# A nanobody interface on a Pseudomonas GTP-binding protein

A tryptophan on a β-strand is the landmark of this site on a Pseudomonas GTP-binding protein. Nearby strands carry arginine, lysine, valine and small polar residues, with a short helix alongside. The binder is a 117-residue nanobody. All structures and outcomes here are computed predictions, not experimental measurements.

Target sequence: MFSSWTWQQTATLNIERLRGWLQVLPSDVFRVKGLVVLAQSSSAHWLQHVGSRSQFLPATDEAMVNVSRLVFIARRGFDGWDALERGLQACKITEDERT

Starting nanobody: QVQLQESGGGLVQPGGSLRLSCAASGSDTVPDEMGWYRQAPGKQRELVAAIDVFQSANYADSVKGRFTISRDNAKNTVYLQMNSLKPEDTAVYYCTAIDFDKPKAYWGQGTQVTVSS

Predicted structure:
Amino acid sequence: MFSSWTWQQTATLNIERLRGWLQVLPSDVFRVKGLVVLAQSSSAHWLQHVGSRSQFLPATDEAMVNVSRLVFIARRGFDGWDALERGLQACKITEDERT
Amino acid sequence: QVQLQESGGGLVQPGGSLRLSCAASGSDTVPDEMGWYRQAPGKQRELVAAIDVFQSANYADSVKGRFTISRDNAKNTVYLQMNSLKPEDTAVYYCTAIDFDKPKAYWGQGTQVTVSS
């Protein structure tokens, strides 16, 4: 039995902050997967994160590229979704990073 | 391979309702996510609504309170109930299914929704 939460936004993420944040997820979060728009990339990337391992794979489907989406799979009864959302907001690029 | 078949589009007056359906075939697995995108002429394709296998739904701000997404995992079918339709909702609506593990996204052919007097 698992719980899940989906985050989606029209948002571009900083890859270094995202990678760092993925390494400090609560142990009750078992898996993260999705499609993310990354700064200074010509394409969105599929993300797989299991244990301590993160893999990013360029996506070839152009129509999916303007909305970042992540699915979190956690222990049944996990209640830390608000903290996960705050962490994701911190991964979004800032005004100084837009160009 | 997975094929998506949409139905339920058409012409409707402002304030009216339509229900879109989309069945996924060609796989015994349940997609991680199913959803709907739309594209009006000259516009970028945009997400309308998506729903995961655990029934957690997300909506674009422009449709919240008017549209409801649902899915039947046993039938691999997603539905979009569209109420209080506006001319701005006129678009081709595309069904999507996503398998994050392969990974792969699948697209339907699209169904036209036209909201006009």

Numbering runs sequentially along each chain, without an antibody scheme. Initially, the binder's F100, in CDR3, lies against the target's tryptophan, W46, along with K33, G34, R69 and V71. The binder's D32, E33 and D101 form salt bridges with basic target residues, and CDR2 meets the strand bearing the target's T6 and Q8. Each round changes the incumbent, the best design so far.

## CDR2 and the neighboring CDR3 loop

Round 1 combines D52A and S56L in CDR2 and leaves the ranking essentially unchanged. Alanine gives up a hydrogen bond to the target's T6, while leucine only grazes W5 and T6. That bond appears dispensable, but the starting design stays.

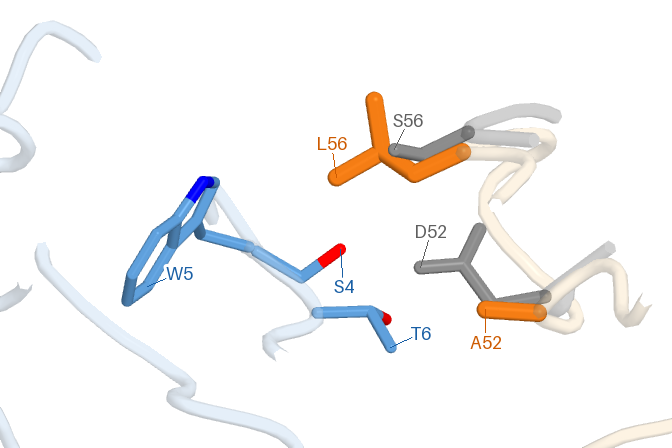
D52A and S56L near target S4, W5 and T6, with old side chains gray, new ones orange and target residues blue. Each close-up shows one of several predicted models, with close polar atoms joined by dashes; the description keeps to bonds found in a majority of the models.

Round 2, A50Q with K104N in CDR3, is strongly disfavored by the calculation, which finds no reliable binding arrangement. The original residues only brush the target's Q8 and W46, respectively, so lost contacts do not explain the result.

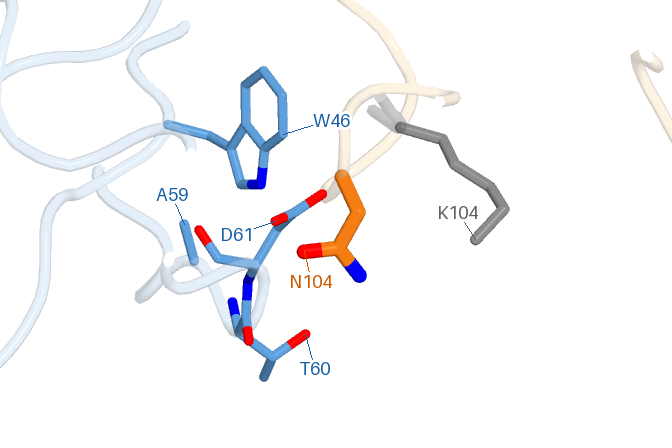
K104N, overlaid on the earlier pose, near target W46 and D61.

Round 3 tries N58Q and K104G and ranks far lower, again without a dependable model. Glutamine lengthens a side chain that rested against the target's Q8, and glycine may loosen CDR3. Either could be responsible.

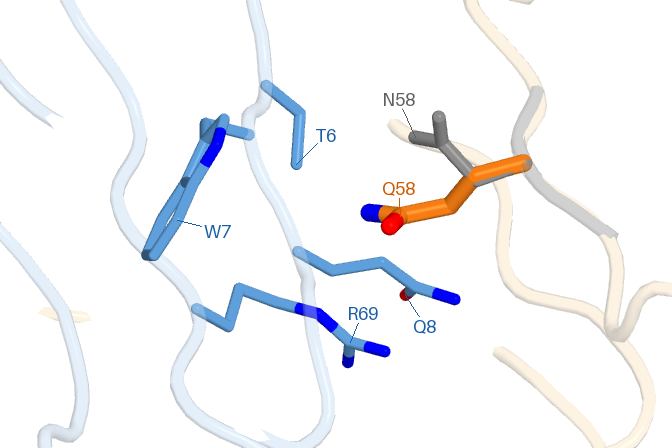
N58Q, overlaid on the earlier pose, near target T6, Q8 and R69.

Round 4 brings A50L, I98P and F100W, giving a much poorer predicted binder whose placement is uncertain. Proline constrains the backbone where I98 met the target's W46 and M64, and tryptophan may be too large for the space F100 fills.

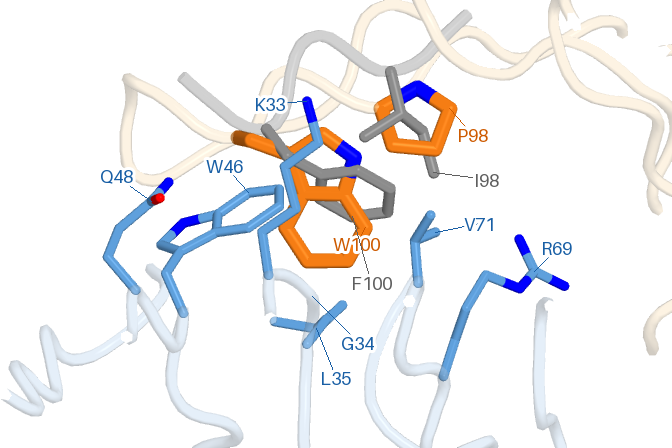
F100W and I98P, overlaid on the earlier pose, near target K33, W46 and V71.

Round 5 pairs A50L with D52A and is predicted to strengthen binding. Leucine reaches the target's R69, whose long side chain offers nonpolar surface, while alanine again drops the hydrogen bond to T6. Both changes enter the incumbent. The result also suggests that A50L alone did not cause the drop in round 4.

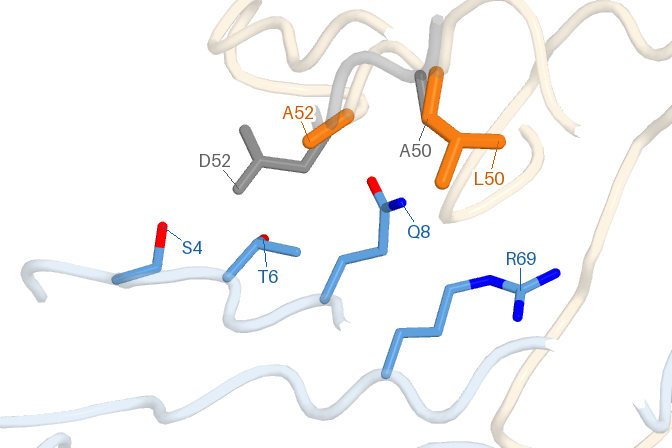
A50L and D52A near target T6, Q8 and R69.

## The basic residues and W46

Round 6, D101Y with P103L, is computed to be highly unfavorable, and no convincing complex emerges. Tyrosine cannot replace the salt bridges from D101 to the target's R31 and K33. Leucine also removes a rigid proline lying against W46, which complicates the attribution.

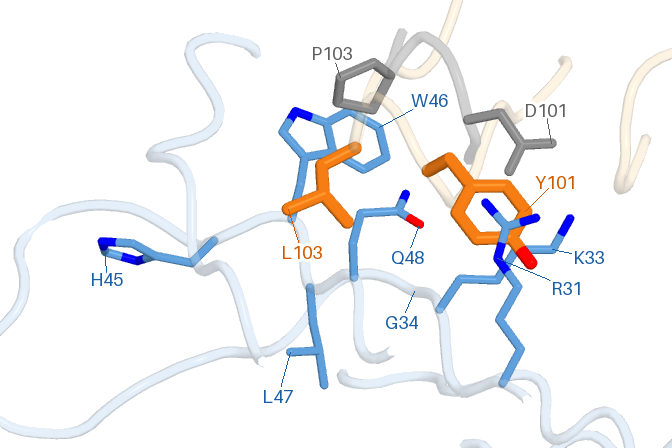
P103L and D101Y, overlaid on the earlier pose, near target R31, K33 and W46.

Round 7 makes D32M in CDR1 and D101L, and is predicted to weaken binding sharply. The nanobody's position is unresolved. Both aspartates paired with the target's K33, so hydrophobic replacements would leave that lysine without its charged partners.

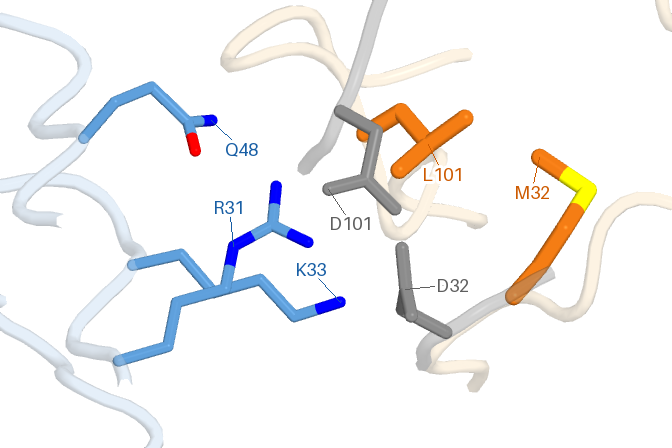
D101L and D32M, overlaid on the earlier pose, near target R31 and K33.

Round 8 introduces D32E, E33D and A105I and ranks far lower, with no trustworthy structure. The acids keep their charge but change their reach, which may upset the salt bridges to the target's K33 and R69. Alternatively, isoleucine may crowd W46 where alanine fitted.

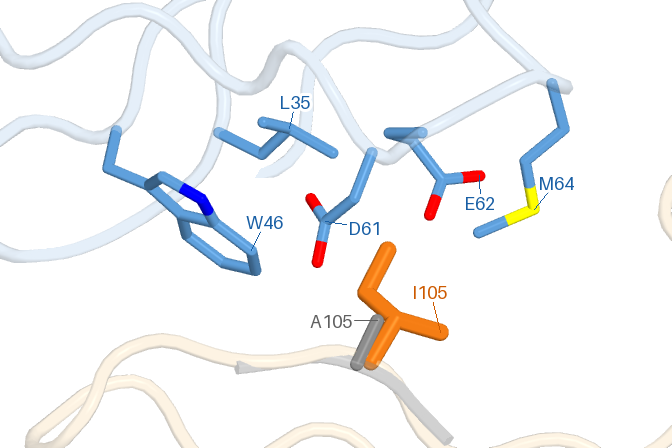
A105I near target W46, E62 and M64.

Round 9, E33N with F100V, is heavily disfavored by the calculation and cannot be placed reliably. Asparagine lacks the charge that paired with the target's R69, and valine probably cannot span the surface that the phenyl ring covered between K33, W46 and V71.

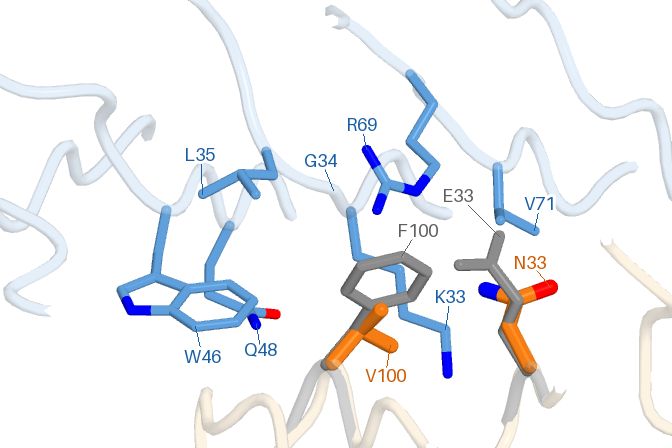
F100V and E33N, overlaid on the earlier pose, near target W46, R69 and V71.

Round 10 combines the reversion L50A with K104S and ranks about level, so the incumbent keeps L50 and K104. Leucine's contact with the target's R69 disappears, but the binder's I98 now meets that arginine, perhaps compensating. Serine, like lysine, only skims W46. Neither L50 nor K104 seems indispensable.

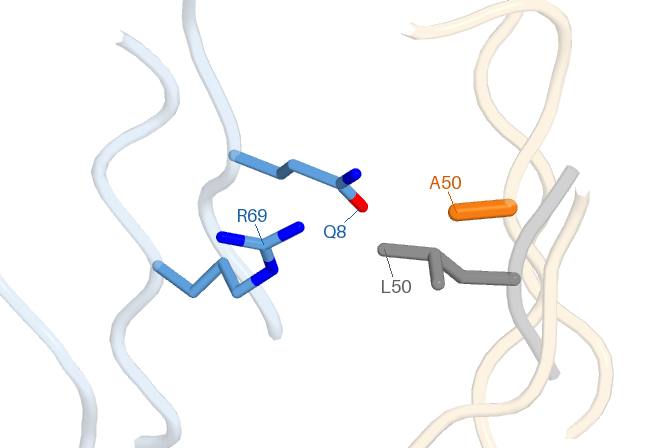
L50A near target Q8 and R69.

Round 11, D32Y with D101R, yields a far poorer predicted binder with no settled orientation. The salt bridges to the target's R31 and K33 can no longer form, and arginine would bring a positive charge toward both.

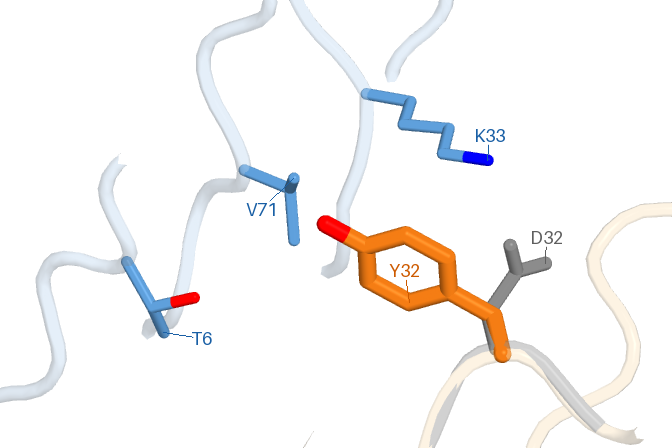
D32Y, overlaid on the earlier pose, near target T6, K33 and V71.

## The strand carrying T6 and Q8

Round 12 makes S56L, N58W and P103S and is favored by the calculation. In CDR2, slight contacts give way to leucine lying against the target's T6 and Q8 and tryptophan against V67. Serine retains proline's contact with W46 and adds a backbone hydrogen bond to it, while the binder's D101 now also rests against K33. Broader coverage plausibly helps, although no single change can be credited. All three are carried forward.

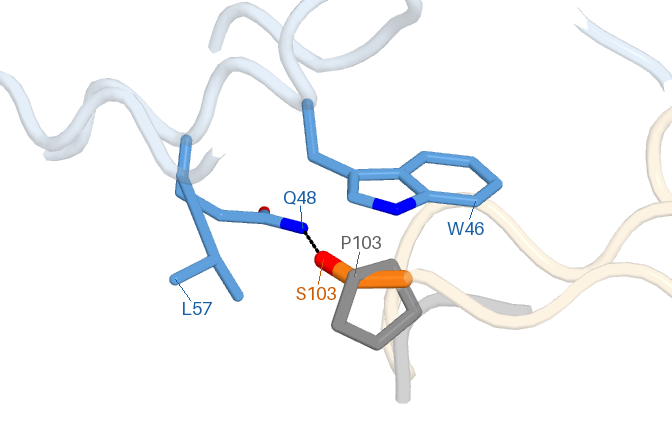
P103S near target W46, Q48 and L57.

Round 13, F54D with L56Q, ranks higher. Phenylalanine had scarcely reached the target's S4, whereas aspartate hydrogen-bonds to T6. Glutamine keeps leucine's contact with T6 but not Q8, which the binder's W58 now covers. Polar side chains may suit this polar strand, and the pair joins the incumbent.

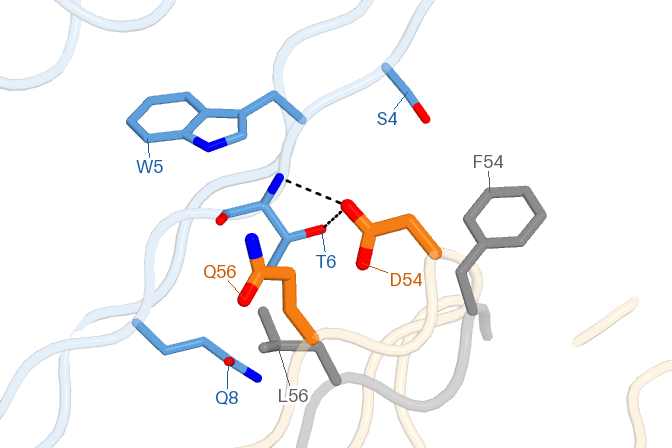
L56Q and F54D near target S4, T6 and Q8.

Round 14 tries D32Y and D54G and is predicted to weaken binding greatly. Tyrosine trades the salt bridge with the target's K33 for contact with V71, and glycine loses the hydrogen bond to T6. The binder's D101 also loses its bridge to R31, and A52 its contact with T6. A regained backbone hydrogen bond from S103 to W46 does not make up the difference, suggesting that the charge network matters more.

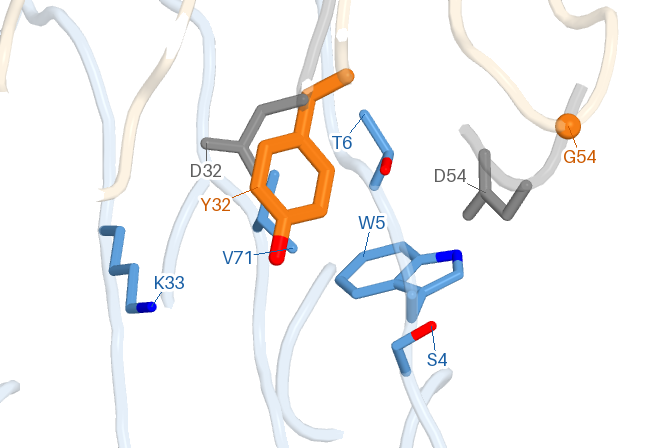
D32Y and D54G near target T6, K33 and V71.

Round 15 combines D54L, Q56S and A105K, with little change in predicted binding. Leucine exchanges the hydrogen bond to the target's T6 for contact with S4, and serine leaves T6 to hydrogen-bond with Q8. The binder's W58 gives up Q8 for a hydrogen bond to T10. Lysine, reaching further than alanine, lies against W46 and forms a salt bridge with E62, but approaches the positive R69. Gains and losses may cancel, and the incumbent stands.

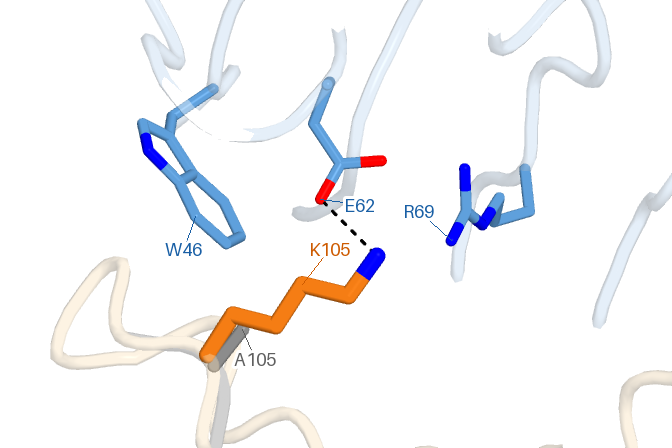
A105K near target W46, E62 and R69.

## The CDR3 contacts and their surroundings

Round 16, comprising A57S, D101E and A105D, is computed to be very unfavorable, leaving the binding mode undetermined. The binder's A57 only grazed the target's Q8. Glutamate may be too long to reproduce D101's bridges to R31 and K33, or the new aspartate may be repelled by E62.

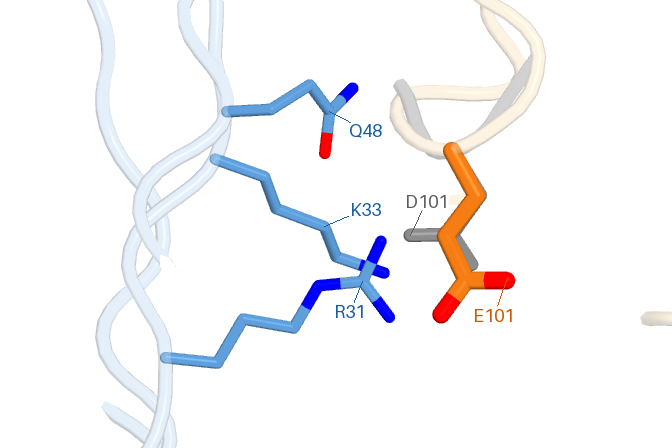
D101E, overlaid on the earlier pose, near target R31, K33 and Q48.

Round 17 makes D54H and S103I and ranks about the same, so neither is kept. Histidine hydrogen-bonds to the target's S4 instead of T6, and isoleucine extends serine's contact with W46 to L57. Both positions appear to accept varied chemistry.

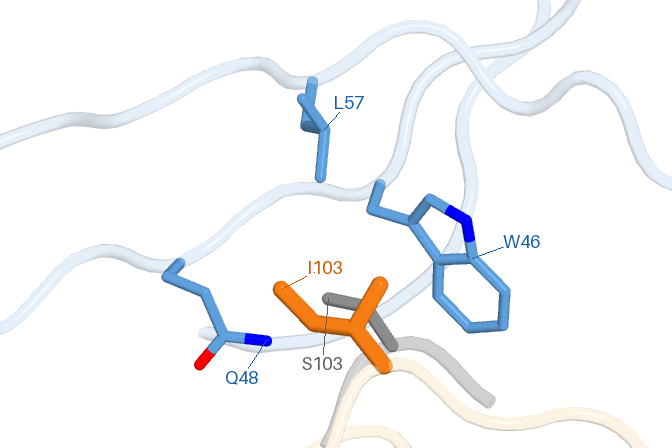
S103I near target W46, Q48 and L57.

Round 18, D32Y with L50F, is strongly disfavored by the calculation and produces no credible complex. The salt bridge from D32 to the target's K33 is again removed, and phenylalanine may be too bulky where leucine meets R69.

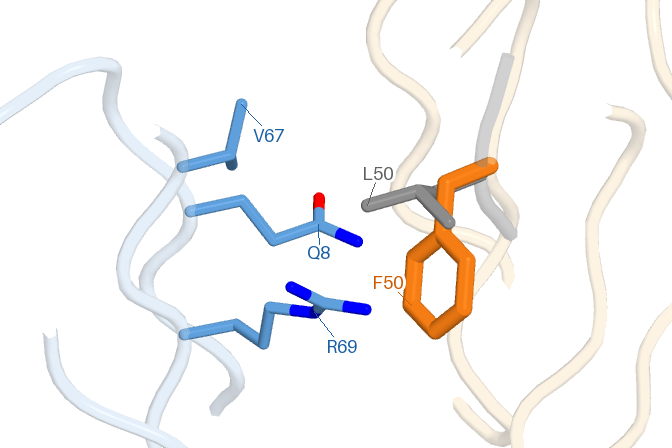
L50F, overlaid on the earlier pose, near target Q8, V67 and R69.

Round 19 introduces D32N, L50D and S103F, giving a much poorer predicted binder that cannot be positioned with confidence. Asparagine resembles aspartate but offers the target's K33 no charge. Replacing leucine with an acid beside R69, or serine with a large ring beside W46, could also contribute.

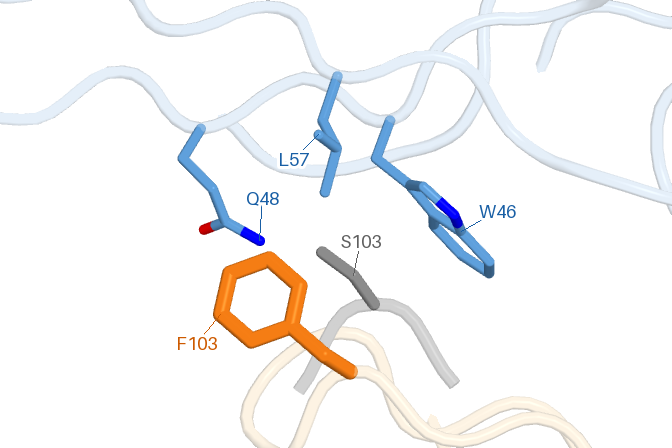
S103F, overlaid on the earlier pose, near target W46, Q48 and L57.

## What the target asks of a binder

The best design is that of round 13, which carries A50L, D52A, F54D, S56Q, N58W and P103S relative to the start. It ranks far higher than the starting nanobody, and its interface is predicted with confidence.

Final nanobody: QVQLQESGGGLVQPGGSLRLSCAASGSDTVPDEMGWYRQAPGKQRELVALIAVDQQAWYADSVKGRFTISRDNAKNTVYLQMNSLKPEDTAVYYCTAIDFDKSKAYWGQGTQVTVSS

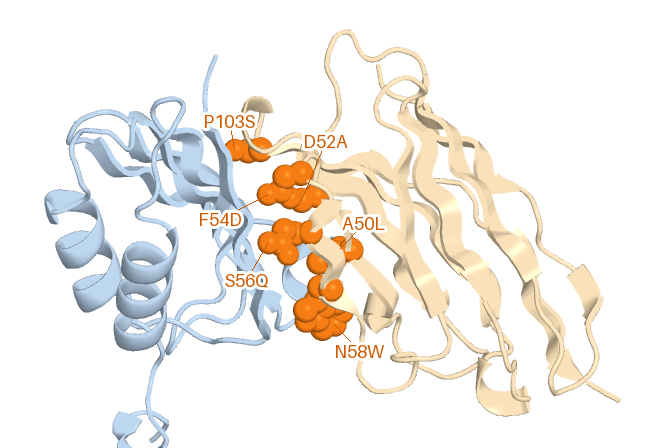
The final complex, with the target pale blue, the binder pale orange and side chains that differ from the start as orange spheres.

The predictions favor an aromatic center flanked by acids. The binder's F100 covers the target's K33, G34, W46 and V71 and forms a backbone hydrogen bond to Q48, while I98 adds contact with W46. Among the acids, D32 pairs with the target's K33, D101 with R31 and K33, and E33 with R69. Every variant altering one of these five binder residues ranks far lower, although none isolates a single change.

CDR2 is more adaptable. The favored combination has leucine at 50 against the target's R69, alanine at 52 and polar residues at 54 and 56 along T6, and tryptophan at 58 over Q8 and V67. In CDR3, serine or isoleucine suits position 103 beside W46. The binder's framework residues Y37, R45 and L47 complete the interface against the target's V65, M64 and V67, respectively.

The predictions argue against neutralizing, reversing or resizing the three central acids, replacing F100 with a larger or smaller residue, or putting proline at 98. Glutamine, phenylalanine and aspartate at 50 also merit caution, though each appears only alongside other changes.